# Binding an exposed strand of an HSP20 family protein

How can a small helical protein cover an aromatic ring while also satisfying the polar groups around it? That is the problem at this site on a bacterial HSP20 family protein, where a phenylalanine projects from a strand amid backbone hydrogen-bonding groups and charged side chains.

Target sequence: MNYIKIRFGSGFDHSRSCGRSVSDMFGSVNPMFSLGQRRWNPPMDIYETEDEIIILAEIAGVEKENLEIEISHKAIRIHGTRNCNIAMENTTYRLAEIFYGCFERVLFLPTTIDTEKVNASYSNGFLEIHLSKQNHTGIHKVEIQSD

Starting minibinder, 64 residues: DNYDRLDPQSRQNLILSLLEDARGAKSKDEVRAAVERFNDENKAGFSEADVDRLTDIVWDLLQQ

Folding the sequences together gives this model.
């Protein structure tokens, strides 16, 4: 089952998303070792159209079961874990540029969105989220006539 | 802290939203209340240090 869990306006469960990283096994170590807990910051784009906000996140290697999205009217939280599948026995790093482990990103949106009109898909290592803008019929821009 | 990890666009969007929510505040305490309310309503996950920092930033901007 490859369902992406999306929460609308409620808190996400930190104990299930990032609380069980490798860093938790070493969490009492000094902060420098905690920074080596394979935390990473995936690249993301925010696009705005007339009707939507679109988030595109480059998170290749994250399993859907390890991905959680929490959406509010002004913010989106994306978190999960990326695991390295290479067996480490008899393995020597020669170049290590890919980050693994837990990630969490919060993005604040340029406009208020309707948390009930959300579509998300995850394909080819990209998470794509479409957020419909909230209709604000109570907000009027009145053009002032001259003089 | 979650504020330190924000991209520049999110910081800008956040500050603008907080300025709107805190419009008319007459003290730092009122600004702080607006920041705390925003934090809860948007599940932003700001720490006490983040709230303190955002309160200072927003209050200073309101004095301009």
């Amino acid at each position: 089952m490859n369902y992406i869990k999306i929460r609308f306006g409620s808190g996400f469960d930190h104990s299930r998303s990032c609380g069980r990283s490798v860093s938790d096994m070493f969490g009492s170590v000094n902060p420098m070792f905690s920074l080596g807990q394979r935390r990473w910051n995936p690249p993301m784009d925010i696009y705005e159209t007339e009707d939507e906000i679109i988030i595109l996140a480059e998170i290749a290697g994250v399993e859907k079961e390890n991905l959680e999205i929490e959406i509010s009217h002004k913010a989106i939280r994306i978190h999960g874990t990326r695991n390295c599948n290479i067996a480490m026995e008899n393995t020597t790093y020669r170049l290590a540029e890919i980050f693994y482990g837990c990630f969490e990103r919060v993005l604040f949106l340029p406009t208020t969105i309707d948390t009930e009109k959300v579509n998300a898909s995850y394909s080819n290592g990209f998470l794509e989220i479409h957020l419909s803008k909230q209709n604000h019929t109570g907000i009027h821009k009145v053009e002032i006539q001259s003089d | 802290d979650n504020y330190d990890r924000l991209d520049p666009q999110s910081r800008q969007n956040l500050i603008l939203s907080l300025l709107e929510d805190a419009r008319g505040a007459k003290s730092k305490d009122e600004v702080r209340a607006a920041v705390e309310r925003f934090n809860d309503e948007n599940k932003a996950g700001f720490s006490e240090a983040d709230v303190d920092r955002l309160t200072d930033i927003v209050w200073d901007l309101l004095q301009q």

All structures and binding changes described here are computed predictions, not experimental observations.

At the start, binder residues L6, S10, N13, L14, F38, A44 and F46 gather around target F108. Binder D7 forms a salt bridge with target R105, while binder S17 and N42 hydrogen-bond to the target loop spanning S72 to K74. Each mutant is made from the running best and compared with it, and every substitution is in the binder.

## The rim of the site and the strand contacts

E41→L replaces a helix 2 glutamate that only grazes target S72. Given this substitution, the model expects diminished binding. The leucine merely brushes target N2 and S72, so it probably gives up a well-solvated charge without burying much in return.

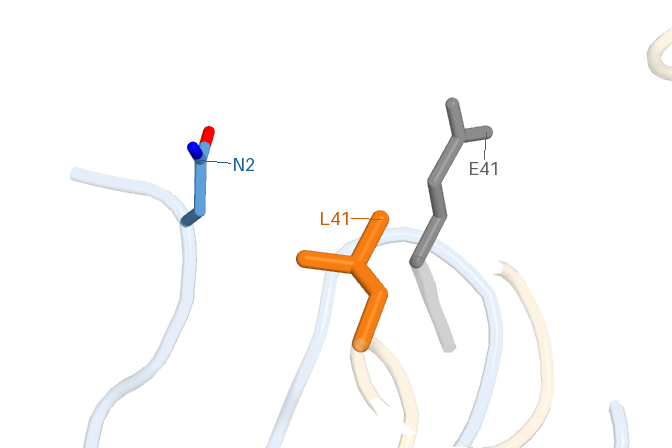
Binder E41→L near target N2, with the old side chain in gray, the new one in orange and the target in blue. Throughout, dashed lines are the polar contacts of just the one model drawn; only those that persist from model to model count as bonds in the text.

D7→Y/N13→I changes the loop aspartate paired with target R105 and a helix 1 asparagine that hydrogen-bonds to the backbone of target F108 and rests against F108, L109 and P110. Predicted binding deteriorates sharply. The mutant cannot be placed reliably on the target. Losing the salt bridge or the hydrogen bond could contribute, but their effects cannot be separated.

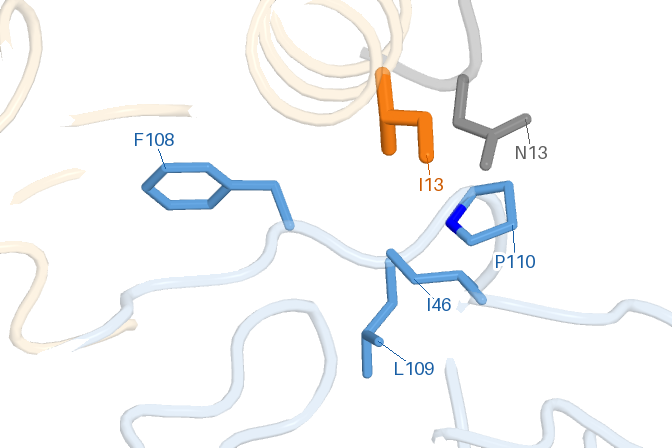
Binder N13→I with target I46, F108, L109 and P110.

R5→K alters a loop arginine lying near the like charge of target R39. The binder is now predicted to bind far less readily. No dependable arrangement of the complex emerges. Lysine keeps the positive charge, and the starting contacts do not explain so large a loss.

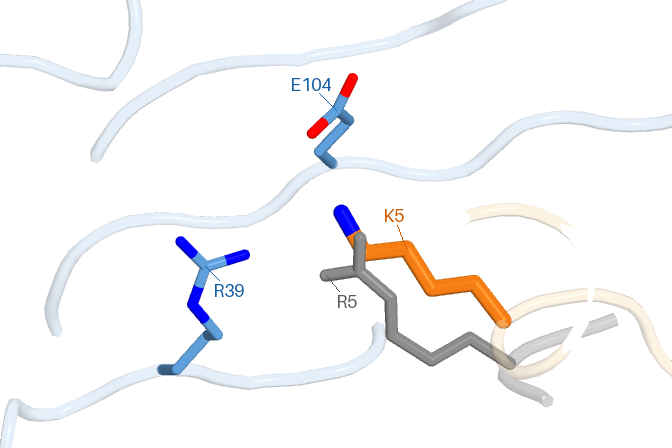
Binder R5→K, overlaid on the earlier pose, with target R39 and E104.

N13→I/K43→Q removes the asparagine bonded to the target F108 backbone, along with a loop lysine that just reaches target E70 and R77. Under this pair, the modelled interface becomes much weaker. The binder's position is uncertain. Isoleucine at 13 is common to two poor mutants, and its β-branched shape may fit badly in this helix, but neither mutant tests it alone.

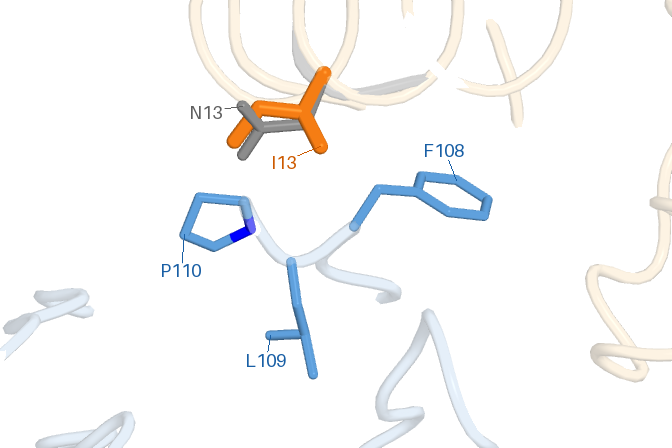
Binder N13→I, overlaid on the earlier pose, with target F108, L109 and P110.

D7→Y/S10→A replaces the partner of target R105 and a helix 1 serine that touches target F108 and hydrogen-bonds to its backbone. Judged against the running best, the pair confers greatly diminished predicted binding. No trustworthy pose results. Tyrosine lacks the charge and alanine the hydroxyl, so either may remove a contact that aligns the binder with the strand.

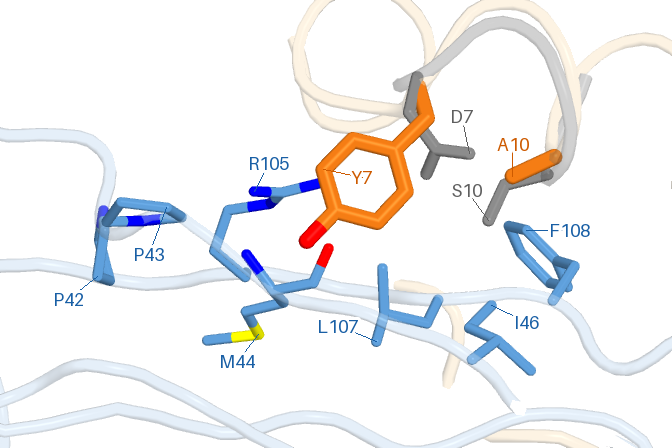
Binder D7→Y/S10→A, overlaid on the earlier pose, with target residues including I46, R105, L107 and F108.

## Helix 2 and the target loop

N42→D/K43→S acts where helix 2 ends. Binder N42 hydrogen-bonds to target S72 and the K74 backbone and lies against S72 and A75, while binder K43 skims target E70 and R77. Given these substitutions, the model expects much poorer binding. It finds no convincing placement. Aspartate keeps the size of asparagine but loses its hydrogen-bond donor, a possible cause that is confounded by the change at 43.

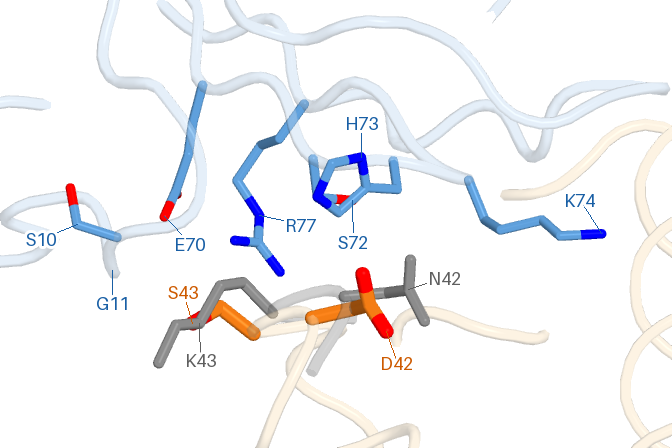
Binder N42→D/K43→S, overlaid on the earlier pose, with target residues including E70, S72, K74 and R77.

N42→Q lengthens by one methylene the side chain that bonds to target S72 and K74. Computed binding deteriorates steeply. The complex has no well-defined geometry. Since glutamine retains the amide, the loop seems to need that group at a particular distance from the helix.

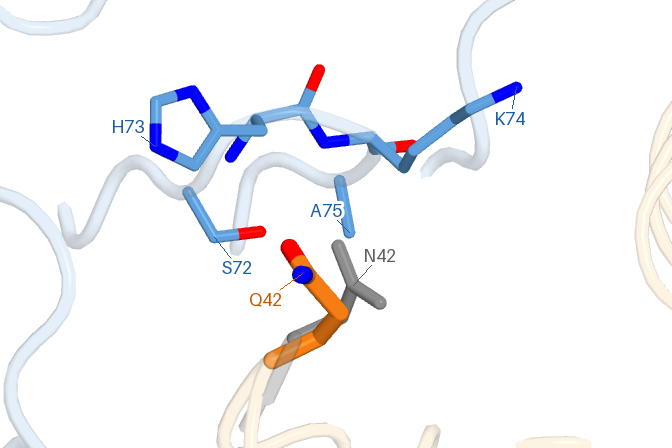
Binder N42→Q, overlaid on the earlier pose, with target S72, H73, K74 and A75.

N42→E puts a longer, acidic side chain in place of the same loop-binding amide. The binder is now expected to engage the target far less readily. Again its placement is unresolved. Any attraction to target K74 apparently cannot replace the close fit and hydrogen bonds of asparagine.

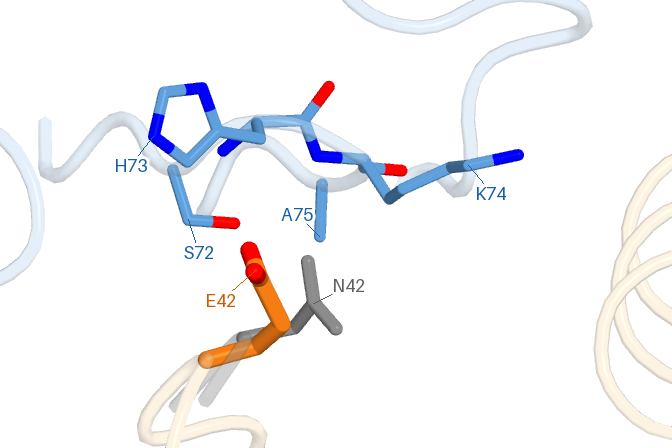
Binder N42→E, overlaid on the earlier pose, with target S72 through A75.

## In and around the aromatic patch

L14→F enlarges a helix 1 leucine that sits against target F108. Under this substitution, the predicted interface becomes much weaker. No reliable pose is found. Aromatic rings can pack well together, but a broad, rigid ring may not fit the space that leucine fills.

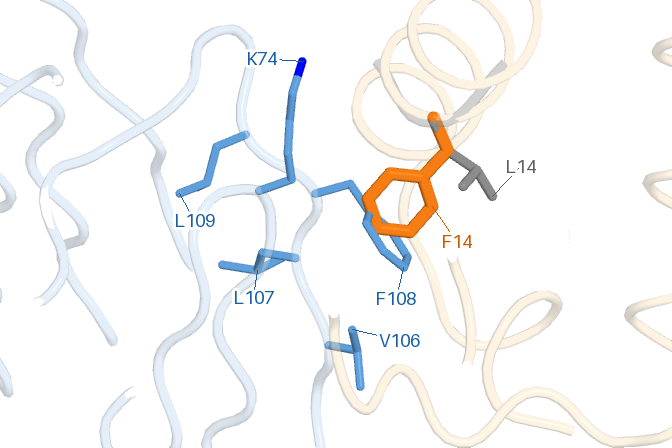
Binder L14→F, overlaid on the earlier pose, with target K74 and V106 through L109.

Q9→I changes a helix 1 glutamine that has no persistent contact with the target. Judged against the running best, still the starting design, it confers improved predicted binding. Isoleucine makes no lasting contact either, so the contacts do not explain the gain. Q9→I is carried forward.

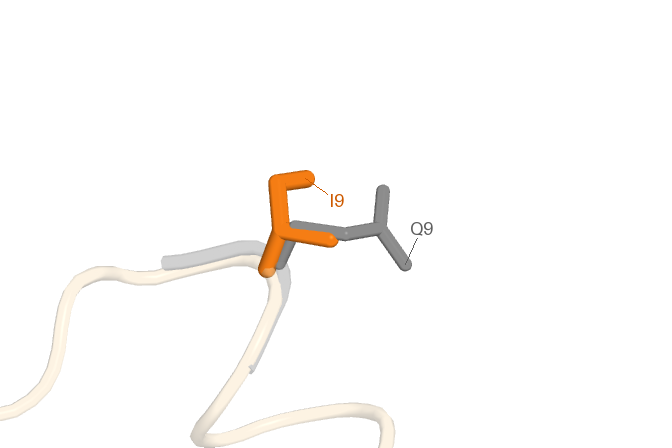
Binder Q9→I, with no target residue close enough to be drawn.

A44→V adds bulk to a loop alanine touching target F108. Given this substitution, the model expects greatly diminished binding. Valine still meets F108, but the binder shifts and its S10 loses contact with target L107. In this setting, the extra bulk seems to be accommodated only at a cost elsewhere.

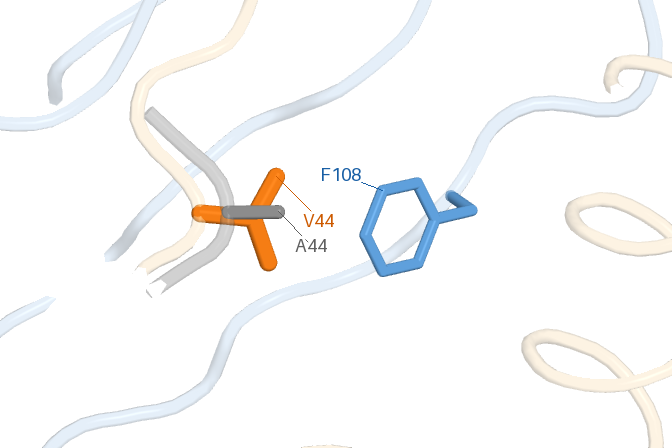
Binder A44→V with target F108, the old binder overlaid on the new pose.

L14→M exchanges the leucine against target F108 for a flexible, unbranched side chain. Predicted binding deteriorates. Methionine keeps the F108 contact, while target K74 gains a salt bridge with binder D21 and loses its hydrogen bond with binder S17. Together with the phenylalanine result, this suggests that shape matters at 14 as well as hydrophobicity.

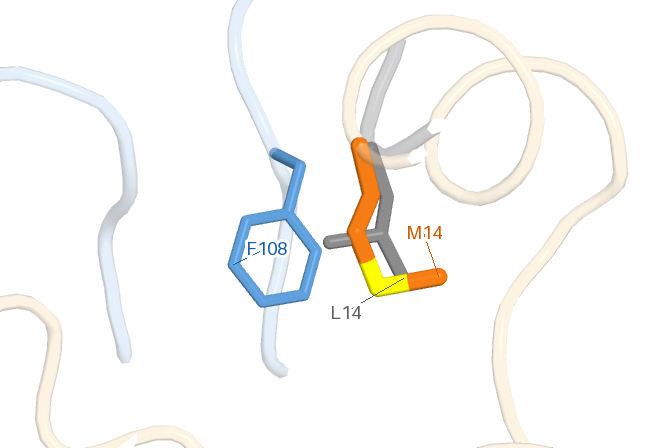
Binder L14→M with target F108.

K43→E/A44→L reverses the charge of a lysine that rests on target Y3 in the running best, and enlarges the alanine beside target F108. The binder is now predicted to bind less readily. Both contacts persist in a shifted pose, and binder N42 gains contact with target A75. Binder S10 and N13 lose their hydrogen bonds to the target F108 backbone, and S10 leaves target L107 and bonds to the V106 backbone. Displacing helix 1 may be the cost, though neither substitution can be singled out.

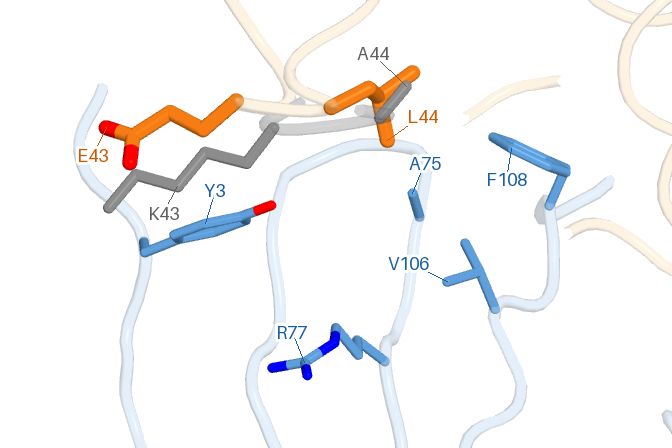
Binder K43→E/A44→L with target Y3, A75, R77, V106 and F108.

## Helix 1 along the strand

S10→M replaces the serine that touches target L107 and F108 and hydrogen-bonds to the F108 backbone. Under this substitution, the computed interface becomes far weaker. The model cannot settle on a pose. Methionine lacks the hydroxyl and is probably too long for a position so near the target backbone.

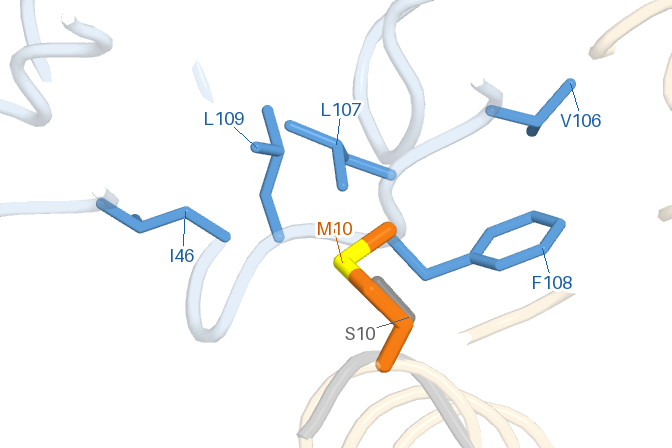
Binder S10→M, overlaid on the earlier pose, with target I46 and V106 through L109.

N13→L substitutes a similarly shaped hydrocarbon for the amide that bonds to the target F108 backbone and contacts F108 through P110. Judged against the running best, it confers improved predicted binding. Leucine nestles against target I46 and F108, and the binder moves. Its S10 leaves target L107 and F108 to hydrogen-bond with the V106 backbone. Binder S17 gains a hydrogen bond to the target L109 backbone and, through its own backbone, to target K74.

The asparagine's hydrogen bond thus appears dispensable when nonpolar packing and other polar contacts compensate. Leucine also suits helices better than isoleucine does. N13→L joins Q9→I in the running best.

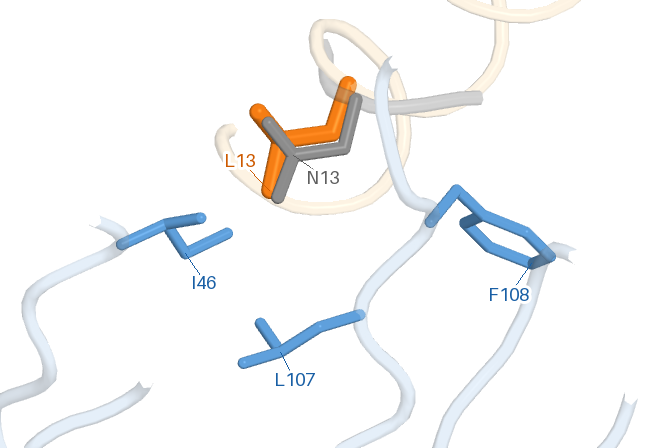
Binder N13→L with target I46, L107 and F108, the old binder overlaid on the new pose.

## The binder loops and the end of helix 2

N2→M/N42→M replaces a loop asparagine with no stable target partner and the asparagine hydrogen-bonded to target S72 and the K74 backbone. Given this pair, the model expects much weaker binding. Both methionines contact target F33 in an altered pose, M42 also touches target K74, and binder K43 reaches target V29 and N30. Meanwhile, target K74 loses its contact with binder F38 and its bond to the binder S17 backbone. The new packing probably fails to repay these losses and that of the amide, although the share of each substitution is unknown.

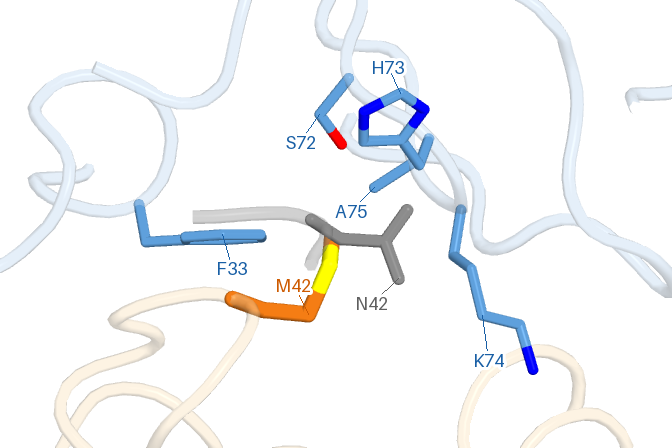
Binder N42→M with target F33 and S72 through A75.

K43→G/A44→V changes neighboring loop residues that, in the running best, only graze target F33. The binder is now predicted to bind more readily. The pose adjusts, with valine lying against target F108 and glycine making no regular contact. Both substitutions are kept.

Recall that A44→V alone fares very poorly in the earlier background. Glycine may give the loop freedom to seat the valine, or the shift accompanying N13→L may make room for it. These mutants cannot distinguish the two explanations.

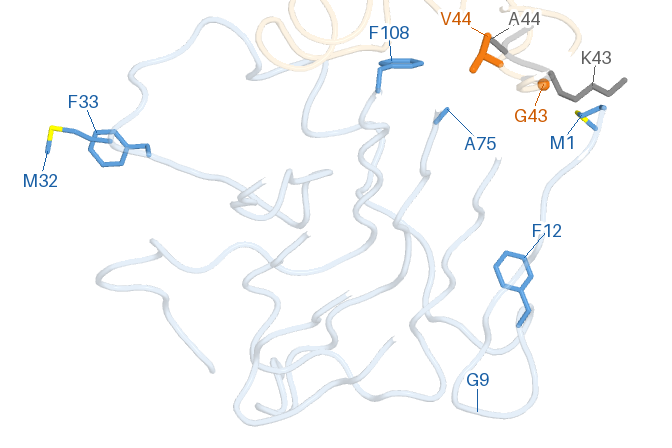
Binder K43→G/A44→V with target residues including F33, A75 and F108.

## The whole interface

The overall best design carries Q9→I/N13→L/K43→G/A44→V. Its predicted binding is far better than that of the start, and its interface is modelled with confidence.

Final sequence: DNYDRLDPISRQLLILSLLEDARGAKSKDEVRAAVERFNDENGVGFSEADVDRLTDIVWDLLQQ

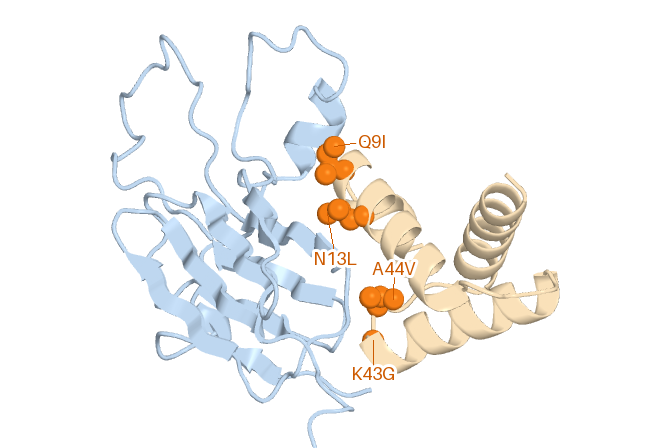
The final complex, with the target in pale blue, the binder in pale orange and side chains that differ from the start as orange spheres.

The predictions favor a hydrophobic cradle for target F108, built from binder L6, L13, L14, F38 and V44. Leucine is the preferred residue among those tried at 13 and 14. Valine at 44 is favored only in the design that also has L13 and G43, and isoleucine at 9 helps without a steady contact.

Around that cradle, they favor short polar side chains that reach the target backbone: binder S10 to target V106, binder S17 to target L109, and binder N42 to target H73 and K74, with a further bond to S72. Complementary charges line the rim, where binder R5, D7 and D21 pair with target E104, R105 and K74, respectively.

The predictions argue against methionine at binder position 10, phenylalanine or methionine at 14, leucine at 41, and every replacement tried for N42. Even the conservative R5→K and N42→Q carry large predicted costs, so the exact length and shape of a side chain appear to matter here as much as its chemical class.